The target was a bacterial protein containing a pyridoxamine 5'-phosphate oxidase N-terminal domain. Its binding site combined the exposed edge of a β-strand with a neighbouring helix and the surrounding loops, and the starting design was a 64-residue minibinder. Nothing here was measured at the bench: every structure and outcome came from computational prediction.

Target sequence: MGYHLGMEPWVQALLGSARRGALATLSPDGRPQAVPVCFALCEGAVVTPIDEKPKSGRPLGRLRNIARNPRVCLLVDHWDEDWSALAWVRVEGSARVLARGDAHPAALAALREKYPQYRTMALEERPLIVIDAEHIVAWRAVP

Starting binder sequence: PFIIEAENVTEEMEKKLEELYEKYKKLGKLSSEDLFSKKDDSLIIILKPPADPEIIEEILEILQ

Predicted starting complex, target first:
Amino acid sequence: MGYHLGMEPWVQALLGSARRGALATLSPDGRPQAVPVCFALCEGAVVTPIDEKPKSGRPLGRLRNIARNPRVCLLVDHWDEDWSALAWVRVEGSARVLARGDAHPAALAALREKYPQYRTMALEERPLIVIDAEHIVAWRAVP
Amino acid sequence: PFIIEAENVTEEMEKKLEELYEKYKKLGKLSSEDLFSKKDDSLIIILKPPADPEIIEEILEILQ
């Protein structure tokens, strides 16, 4: 799934430069939950790795939520004490899971380009969430 | 639907996934509505929501 519409340059810039997004998922009983994630844009999708192996013992709340409802939303913002510089982008879509990152070399390359920390991590062996962007809403204080 | 994809899926992984499918089909937690499809070394699993998280964790463990 690629982009359906071109993104404005400032939206692409914010998604490319922001180091952290808030990934929103729905709990099994419909409660919204959000957690910070690292992410990259790749071939029209948002990609975000799951840091834990399935056997880590830590809760995989994102996976549990996505299993019951794959509808997700990524919020990315720029905070500034000069409020004329405020901006945010919301990417809405459906999530799918690659069991291991080796299934998507371009996504791993995008993540490693954006986050030097991932260059020494075995992303090939970890699950990867892929969000097909269906709807992008963007806002900034000064057009 | 909930979708899991994998590449470089071995025959051993495929056998374990067949065993997992039969186990959970017997328990009534999977059915013919859930797709497990392998072509060459590529795999796609499509589960009807809501998917059971325990099943997903086992699938991911097999594919590691």
């Amino acid at each position: 799934m690629g982009y359906h519409l071109g993104m404005e340059p400032w939206v692409q810039a914010l998604l490319g430069s922001a180091r952290r997004g808030a990934l929103a998922t729905l709990s099994p009983d419909g409660r919204p939950q959000a957690v910070p994630v690292c992410f990259a844009l790749c071939e029209g999708a948002v990609v975000t790795p799951i840091d834990e192996k399935p056997k880590s013992g830590r809760p995989l709340g994102r996976l549990r939520n996505i299993a019951r409802n794959p509808r997700v939303c990524l919020l990315v913002d720029h905070w500034d004490e000069d409020w004329s510089a405020l901006a945010w982008v919301r990417v809405e879509g459906s999530a799918r899971v690659l069991a291991r990152g080796d299934a998507h070399p371009a996504a791993l390359a995008a993540l490693r380009e954006k986050y030097p920390q991932y260059r020494t991590m075995a992303l090939e062996e970890r699950p990867l969430i892929v969000i097909d962007a269906e709807h992008i809403v963007a806002w900034r204080a000064v057009p | 639907p909930f979708i899991i994809e994998a590449e470089n899926v071995t025959e051993e992984m495929e056998k374990k996934l067949e065993e997992l499918y039969e186990k959970y089909k017997k328990l009534g937690k999977l059915s013919s509505e859930d797709l497990f499809s392998k072509k060459d070394d590529s795999l796609i699993i499509i589960l009807k929501p809501p998917a059971d998280p325990e099943i997903i964790e086992e699938i991911l463990e097999i594919l590691q």

In the starting model, the binder's first strand paired with the target's strand through backbone hydrogen bonds, from binder Ile3 to target Val97 and from binder Glu5 to target Val97 and Ala99. Glu5 also formed a salt bridge with target Arg96. The binder's second helix and the loop before it lay against Arg64, Ala67 and Arg68 of the target's helix, then continued toward target Ala99 and Arg100. Both chains had a Leu60 and a Leu63, so those names need particular care.

## Candidate 1: Leu60Ile

Leu60Ile, in the binder's second helix, decreased predicted affinity. The leucine had rested against target Ala99, whereas the isoleucine variant could not be placed reliably on the target, leaving no new contacts to inspect. The two residues are isomers, but isoleucine branches at the β-carbon, next to the backbone. That shape may have fitted this spot less well. The starting design remained the reference, the best design so far and the basis for the next candidate.

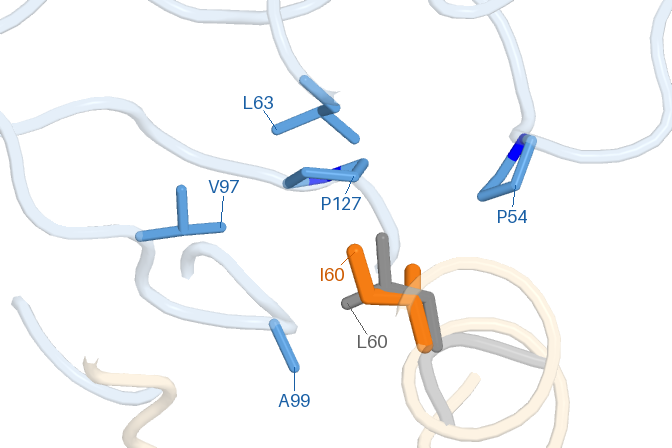
Leu60Ile is shown with the old side chain in gray, the new one in orange, and target Pro54, Leu63, Val97, Ala99 and Pro127 in blue. Throughout, dashed lines are the polar contacts of just the one model drawn; the description keeps to bonds found in a majority of the models.

## Candidate 2: Ile56Val

With Ile56Val, one turn earlier in the same helix, computed binding went up sharply. Valine kept the contact that isoleucine had made with target Ala67, and binder Pro53 gained one with target Arg68. Because valine is a carbon smaller and still hydrophobic, it plausibly let the two helices settle closer together while keeping the alanine covered. This candidate became the reference.

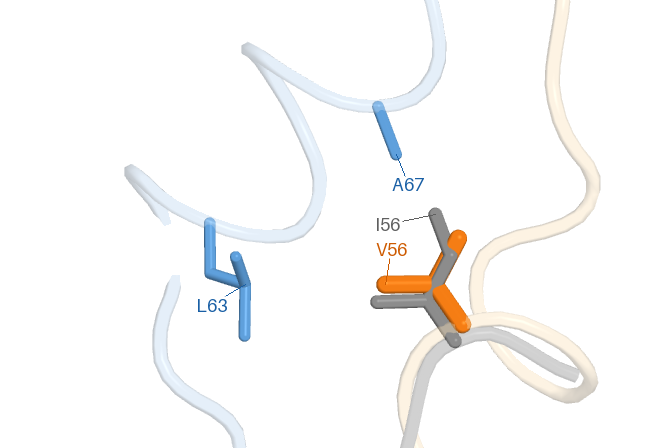
Ile56Val is shown beside target Leu63 and Ala67.

## Candidate 3: Ile4Met and Asn8Gly

Ile4Met in the binder's first strand, together with Asn8Gly in the following loop, was predicted to be neutral. Methionine lay against target Val97 and Ala99, which isoleucine had only grazed. Binder Phe2 also reached target Leu63, and binder Leu60 reached target Pro127.

Glycine, however, gave up the asparagine's hydrogen bond to target Asp102, and the backbones of binder Glu7 and Leu63 lost theirs to target Arg100. Better packing may have offset the polar losses, although neither mutation was tested alone. Neither was kept.

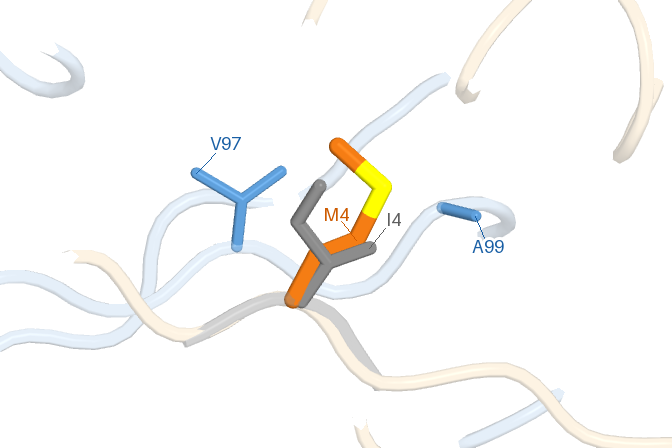
Ile4Met is shown with target Val97 and Ala99.

## Candidate 4: Pro50Gly

Pro50Gly, in the loop before the binder's second helix, was predicted to be deleterious. The proline had leaned on target Arg68, and glycine replaced that contact with a hydrogen bond between their backbones. Proline restricts a loop's motion while glycine frees it, so the new bond probably did not repay the loss of packing and rigidity. The reference kept its proline.

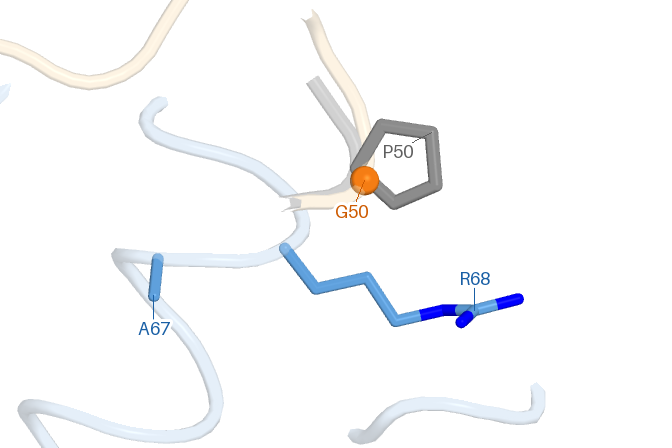
Pro50Gly is shown next to target Ala67 and Arg68.

## Candidate 5: Ile4Leu and Leu60Met

When Ile4Leu in the binder's strand was combined with Leu60Met in its second helix, predicted affinity increased. Leu4 only brushed target Val97 and Ala99, as isoleucine had. At position 60, the reference's leucine touched target Leu63 and Ala99, and methionine kept these while extending to target Pro54 and Pro127. Binder Glu57 also gained packing against target Arg64.

Methionine is long, flexible and unbranched, which could explain why it suited a hydrophobic patch where isoleucine had fared poorly. The contacts pointed toward Met60, but the paired test could not assign the credit. Both mutations were carried forward in the new reference.

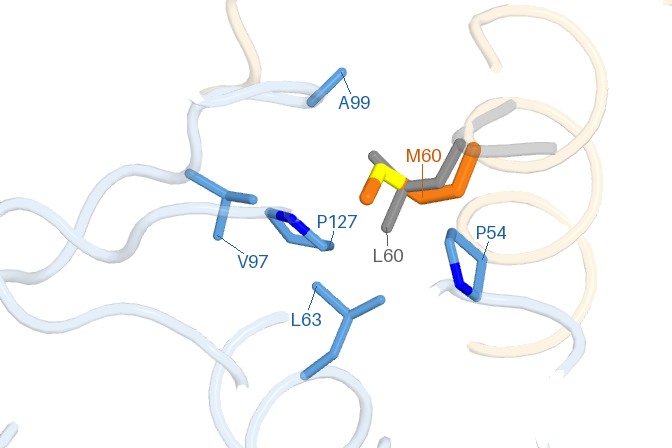
Leu60Met is shown among target Pro54, Leu63, Val97, Ala99 and Pro127.

## Candidate 6: Phe2Trp

Computed binding went down steeply with Phe2Trp, near the start of the binder's first strand. Phenylalanine had nestled among target Leu63, Ile66, Ala67 and Val97, bridging the target's helix and strand. With tryptophan, no dependable binding arrangement emerged. Its larger double ring was probably too bulky for that hydrophobic recess, and the mutation was dropped.

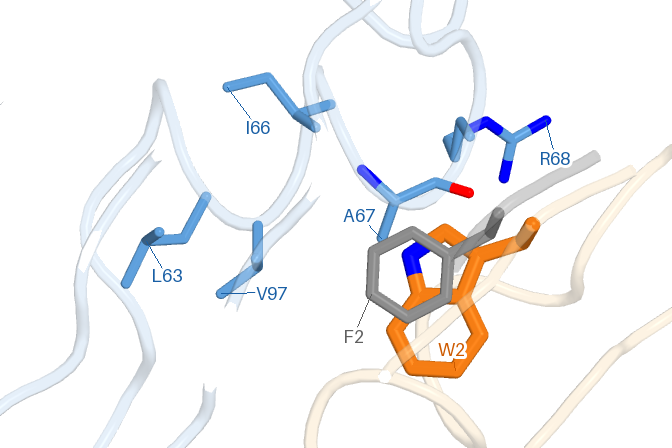
Phe2Trp is shown with target Leu63, Ile66, Ala67, Arg68 and Val97.

## Candidate 7: Glu7Tyr and Leu63Met

Pairing Glu7Tyr, at the end of the binder's first strand, with Leu63Met, at the end of its second helix, greatly decreased predicted affinity. Both original residues had hydrogen-bonded through their backbones to target Arg100, with Glu7 also touching target Ala103 and binder Leu63 touching target Ala99. The variant's position on the target was too uncertain to interpret. Either replacement might have disturbed the fit around Arg100, but their effects could not be separated. The reference stood.

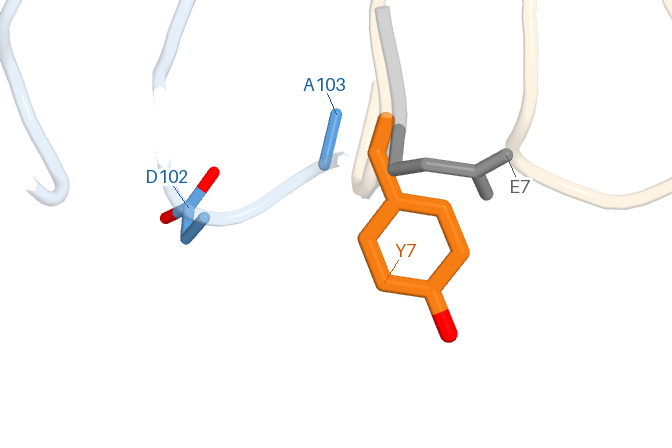
Glu7Tyr is shown near target Asp102 and Ala103.

## Candidate 8: Ala51Ser

Ala51Ser, in the loop leading into the binder's second helix, brought computed binding down. Alanine had both packed against target Ala67 and joined it in a backbone-to-backbone hydrogen bond. Serine made a hydrogen bond to that residue's backbone but lost the packing. Elsewhere, binder Leu4 gained contact with target Val97 and Ala99, while binder Met60 lost target Pro54. A polar hydroxyl seemed less suited than a plain methyl group to this close approach, and alanine was retained.

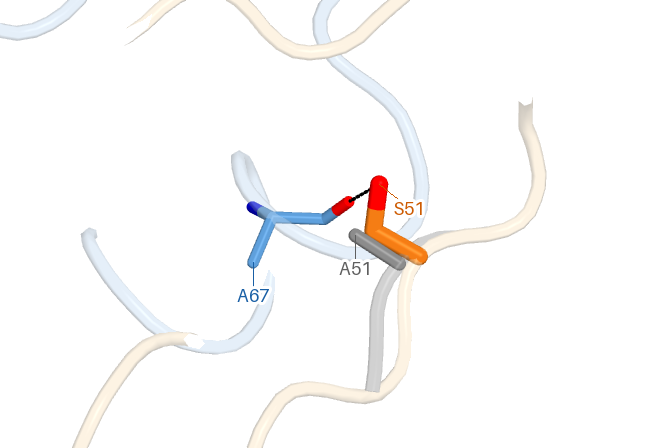
Ala51Ser is shown opposite target Ala67.

## Candidate 9: Gln64Glu

At the binder's C-terminus, Gln64Glu left predicted affinity essentially unchanged. In the reference, glutamine lay against target Pro54; glutamate instead contacted target Lys55 and formed a salt bridge with it. Charge pairs at a mobile chain end often yield little because water competes for both partners, which may have been the case here. The mutation was not adopted.

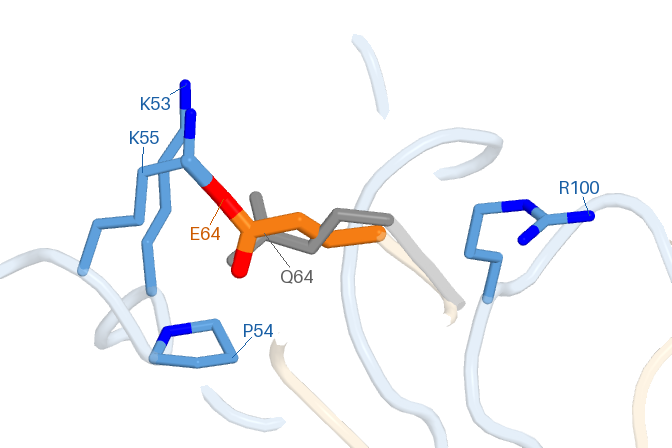
Gln64Glu is shown with target Lys53, Pro54, Lys55 and Arg100.

## Candidate 10: Glu7Asp

Glu7Asp, a shortening of the acidic side chain at the end of the binder's first strand, was predicted to be neutral. Aspartate preserved both the backbone hydrogen bond to target Arg100 and the contact with target Ala103. A bond made by the backbone need not depend on side-chain length, which likely explained the tolerance. Glu7 stayed in the reference.

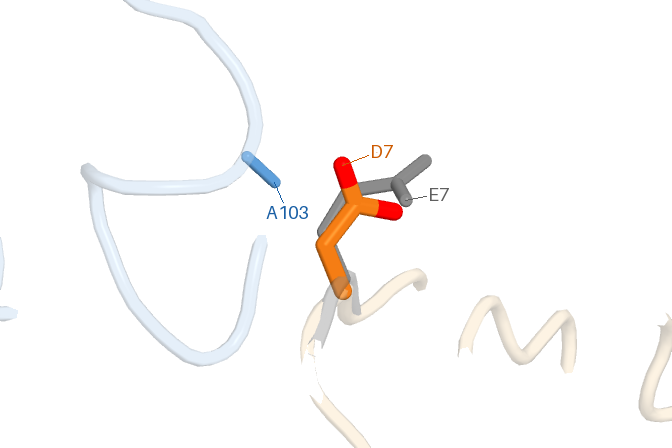
Glu7Asp is shown beside target Ala103.

## Candidate 11: Glu61Arg

Computed binding hardly moved with Glu61Arg, a charge reversal in the binder's second helix. Glutamate had touched target Lys55, whereas arginine found no lasting partner on the target. The positive side chain may simply have turned away from the lysine into solvent, and the lost contact appeared to be worth little. The reference was unchanged.

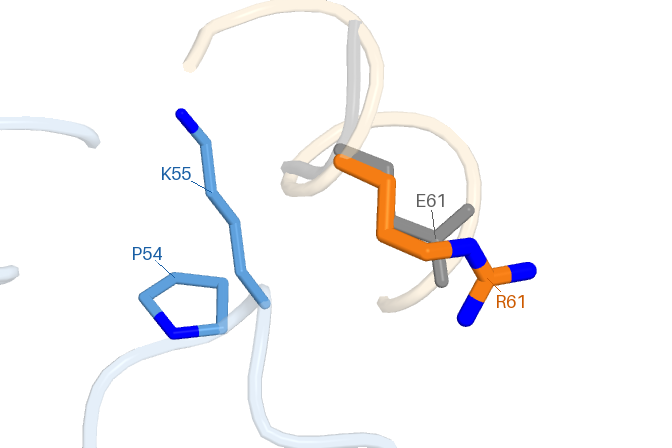
Glu61Arg is shown with target Pro54 and Lys55.

## Candidate 12: Glu5Asn

Glu5Asn, in the middle of the binder's first strand, was predicted to be strongly deleterious. Glutamate had formed the salt bridge with target Arg96, lain against target Leu98, and paired its backbone with target Val97 and Ala99. The asparagine variant yielded no trustworthy model of the complex. Asparagine is shorter, uncharged and not well suited to β-strands, so it may have weakened the strand pairing as well as removing the charge pair. It was discarded.

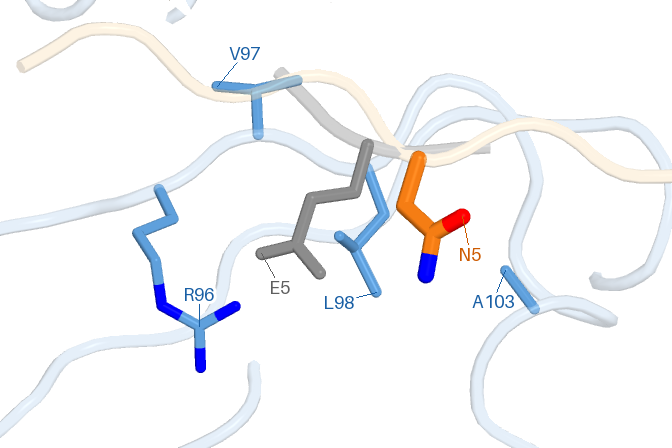
Glu5Asn is shown with target Arg96, Val97, Leu98 and Ala103.

## Candidate 13: Ile3Gln and Pro53Leu

With Ile3Gln in the binder's strand and Pro53Leu at the start of its second helix, predicted affinity decreased. Both positions kept their partners: Gln3 met target Arg96 and Val97, and Leu53 met target Arg64 and Arg68.

The differences lay elsewhere. Binder Ala51 lost its backbone hydrogen bond to target Ala67, and binder Glu57 lost its packing and salt bridge with target Arg64, although binder Leu4 gained contact with target Val97 and Ala99. Since the losses flanked position 53, replacing the proline may have shifted the helix, but a cost from Gln3 could not be excluded. Neither mutation was carried forward.

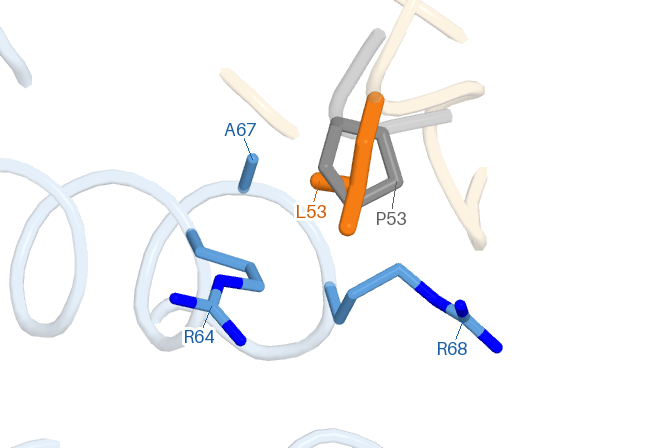
Pro53Leu is shown alongside target Arg64, Ala67 and Arg68.

## Candidate 14: Glu5Lys and Gln64Leu

Glu5Lys in the binder's strand, combined with Gln64Leu at its C-terminus, sent computed binding far down. In the reference, Glu5 paired with target Arg96 and Gln64 touched target Pro54; the variant had no well-defined placement. Lysine would put a positive charge beside the arginine, making repulsion a reasonable suspect. This agreed with Glu5Asn in suggesting a need for the negative charge, though Gln64Leu may also have contributed. Both were set aside.

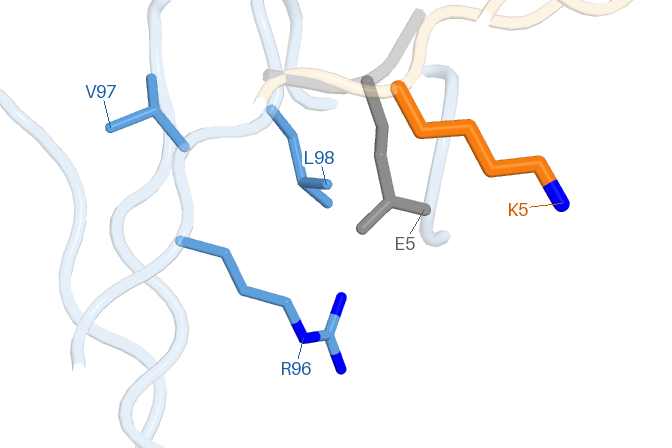
Glu5Lys is shown with target Arg96, Val97 and Leu98, the variant having been laid onto the earlier design's pose.

## Candidate 15: Pro49Thr

Pro49Thr, in the loop before the binder's second helix, was predicted to be beneficial. Proline had made only glancing contact with target Arg68, while threonine settled against both Arg68 and target Pro70. Binder Pro53 lost its own contact with Arg68. Releasing the proline's backbone constraint may have let the loop follow the target's surface more closely. Unlike its neighbour Pro50, this proline had little packing to lose. The candidate became the reference.

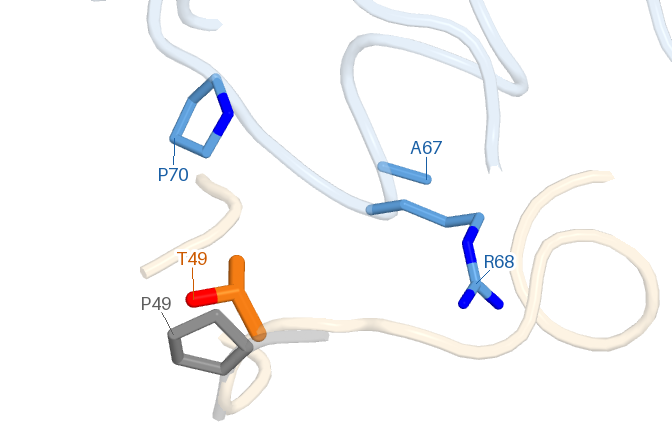
Pro49Thr is shown with target Ala67, Arg68 and Pro70.

## Candidate 16: Glu57Val

Glu57Val, in the binder's second helix, made no appreciable difference to predicted affinity. In the current reference, glutamate no longer showed its earlier salt bridge to target Arg64 and only skimmed target Pro54 and Leu60. Valine made a fuller hydrophobic contact with target Leu60. Binder Pro53 regained target Arg68 and binder Met60 reached target Val97, but binder Phe2 lost target Leu63 and binder Thr49 lost target Arg68. The gains and losses apparently cancelled, and the mutation was not kept.

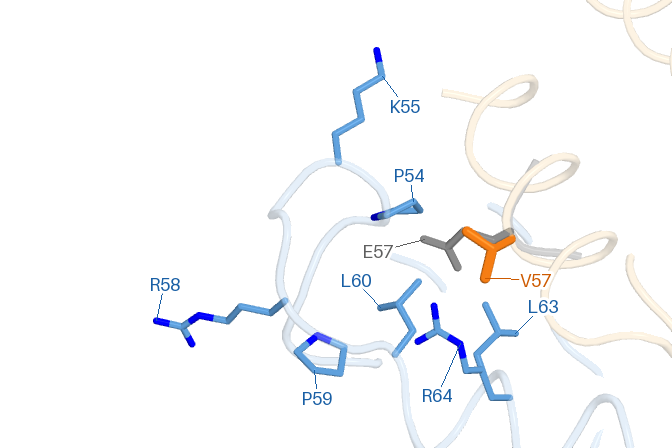
Glu57Val is shown amid target residues including Pro54, Leu60, Leu63 and Arg64.

## The final design and what the target favored

The best design was candidate 15, which carried Ile4Leu, Pro49Thr, Ile56Val and Leu60Met. Its predicted affinity was far above that of the starting design, and its interface was modelled with confidence.

Final binder sequence: PFILEAENVTEEMEKKLEELYEKYKKLGKLSSEDLFSKKDDSLIIILKTPADPEIVEEIMEILQ

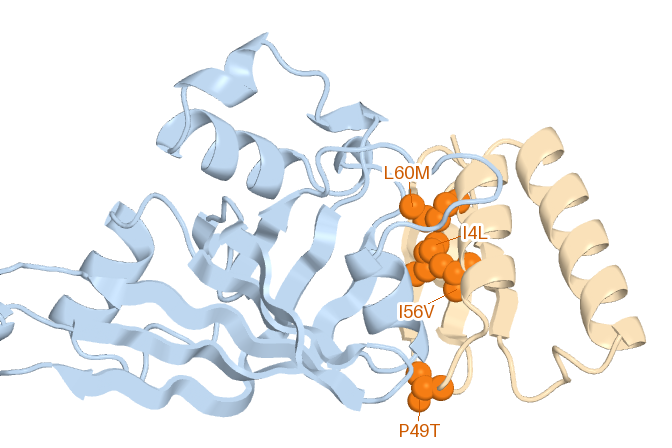
The final complex is shown with the target in pale blue, the binder in pale orange, and the side chains that differ from the start as orange spheres.

Along the target's strand edge, the predictions favored backbone pairing through binder positions 3 and 5, with a negatively charged Glu5 facing target Arg96 and a phenylalanine at position 2 between the target's strand and helix. In the binder's second helix, they favored a small hydrophobic Val56 against target Leu63 and Ala67. A flexible Met60, tested only together with Leu4, spanned target Pro54, Leu63, Ala99 and Pro127. In the preceding binder loop, Thr49, Pro50 and Ala51 gave the preferred fit around target Ala67, Arg68 and Pro70.

The predictions were largely indifferent to aspartate at binder position 7, valine at 57, arginine at 61 and glutamate at 64. They disfavored tryptophan at 2, loss of the negative charge at 5, glycine at 50, serine at 51 and β-branched isoleucine at 60, as well as the combinations of Glu7Tyr with Leu63Met and Ile3Gln with Pro53Leu.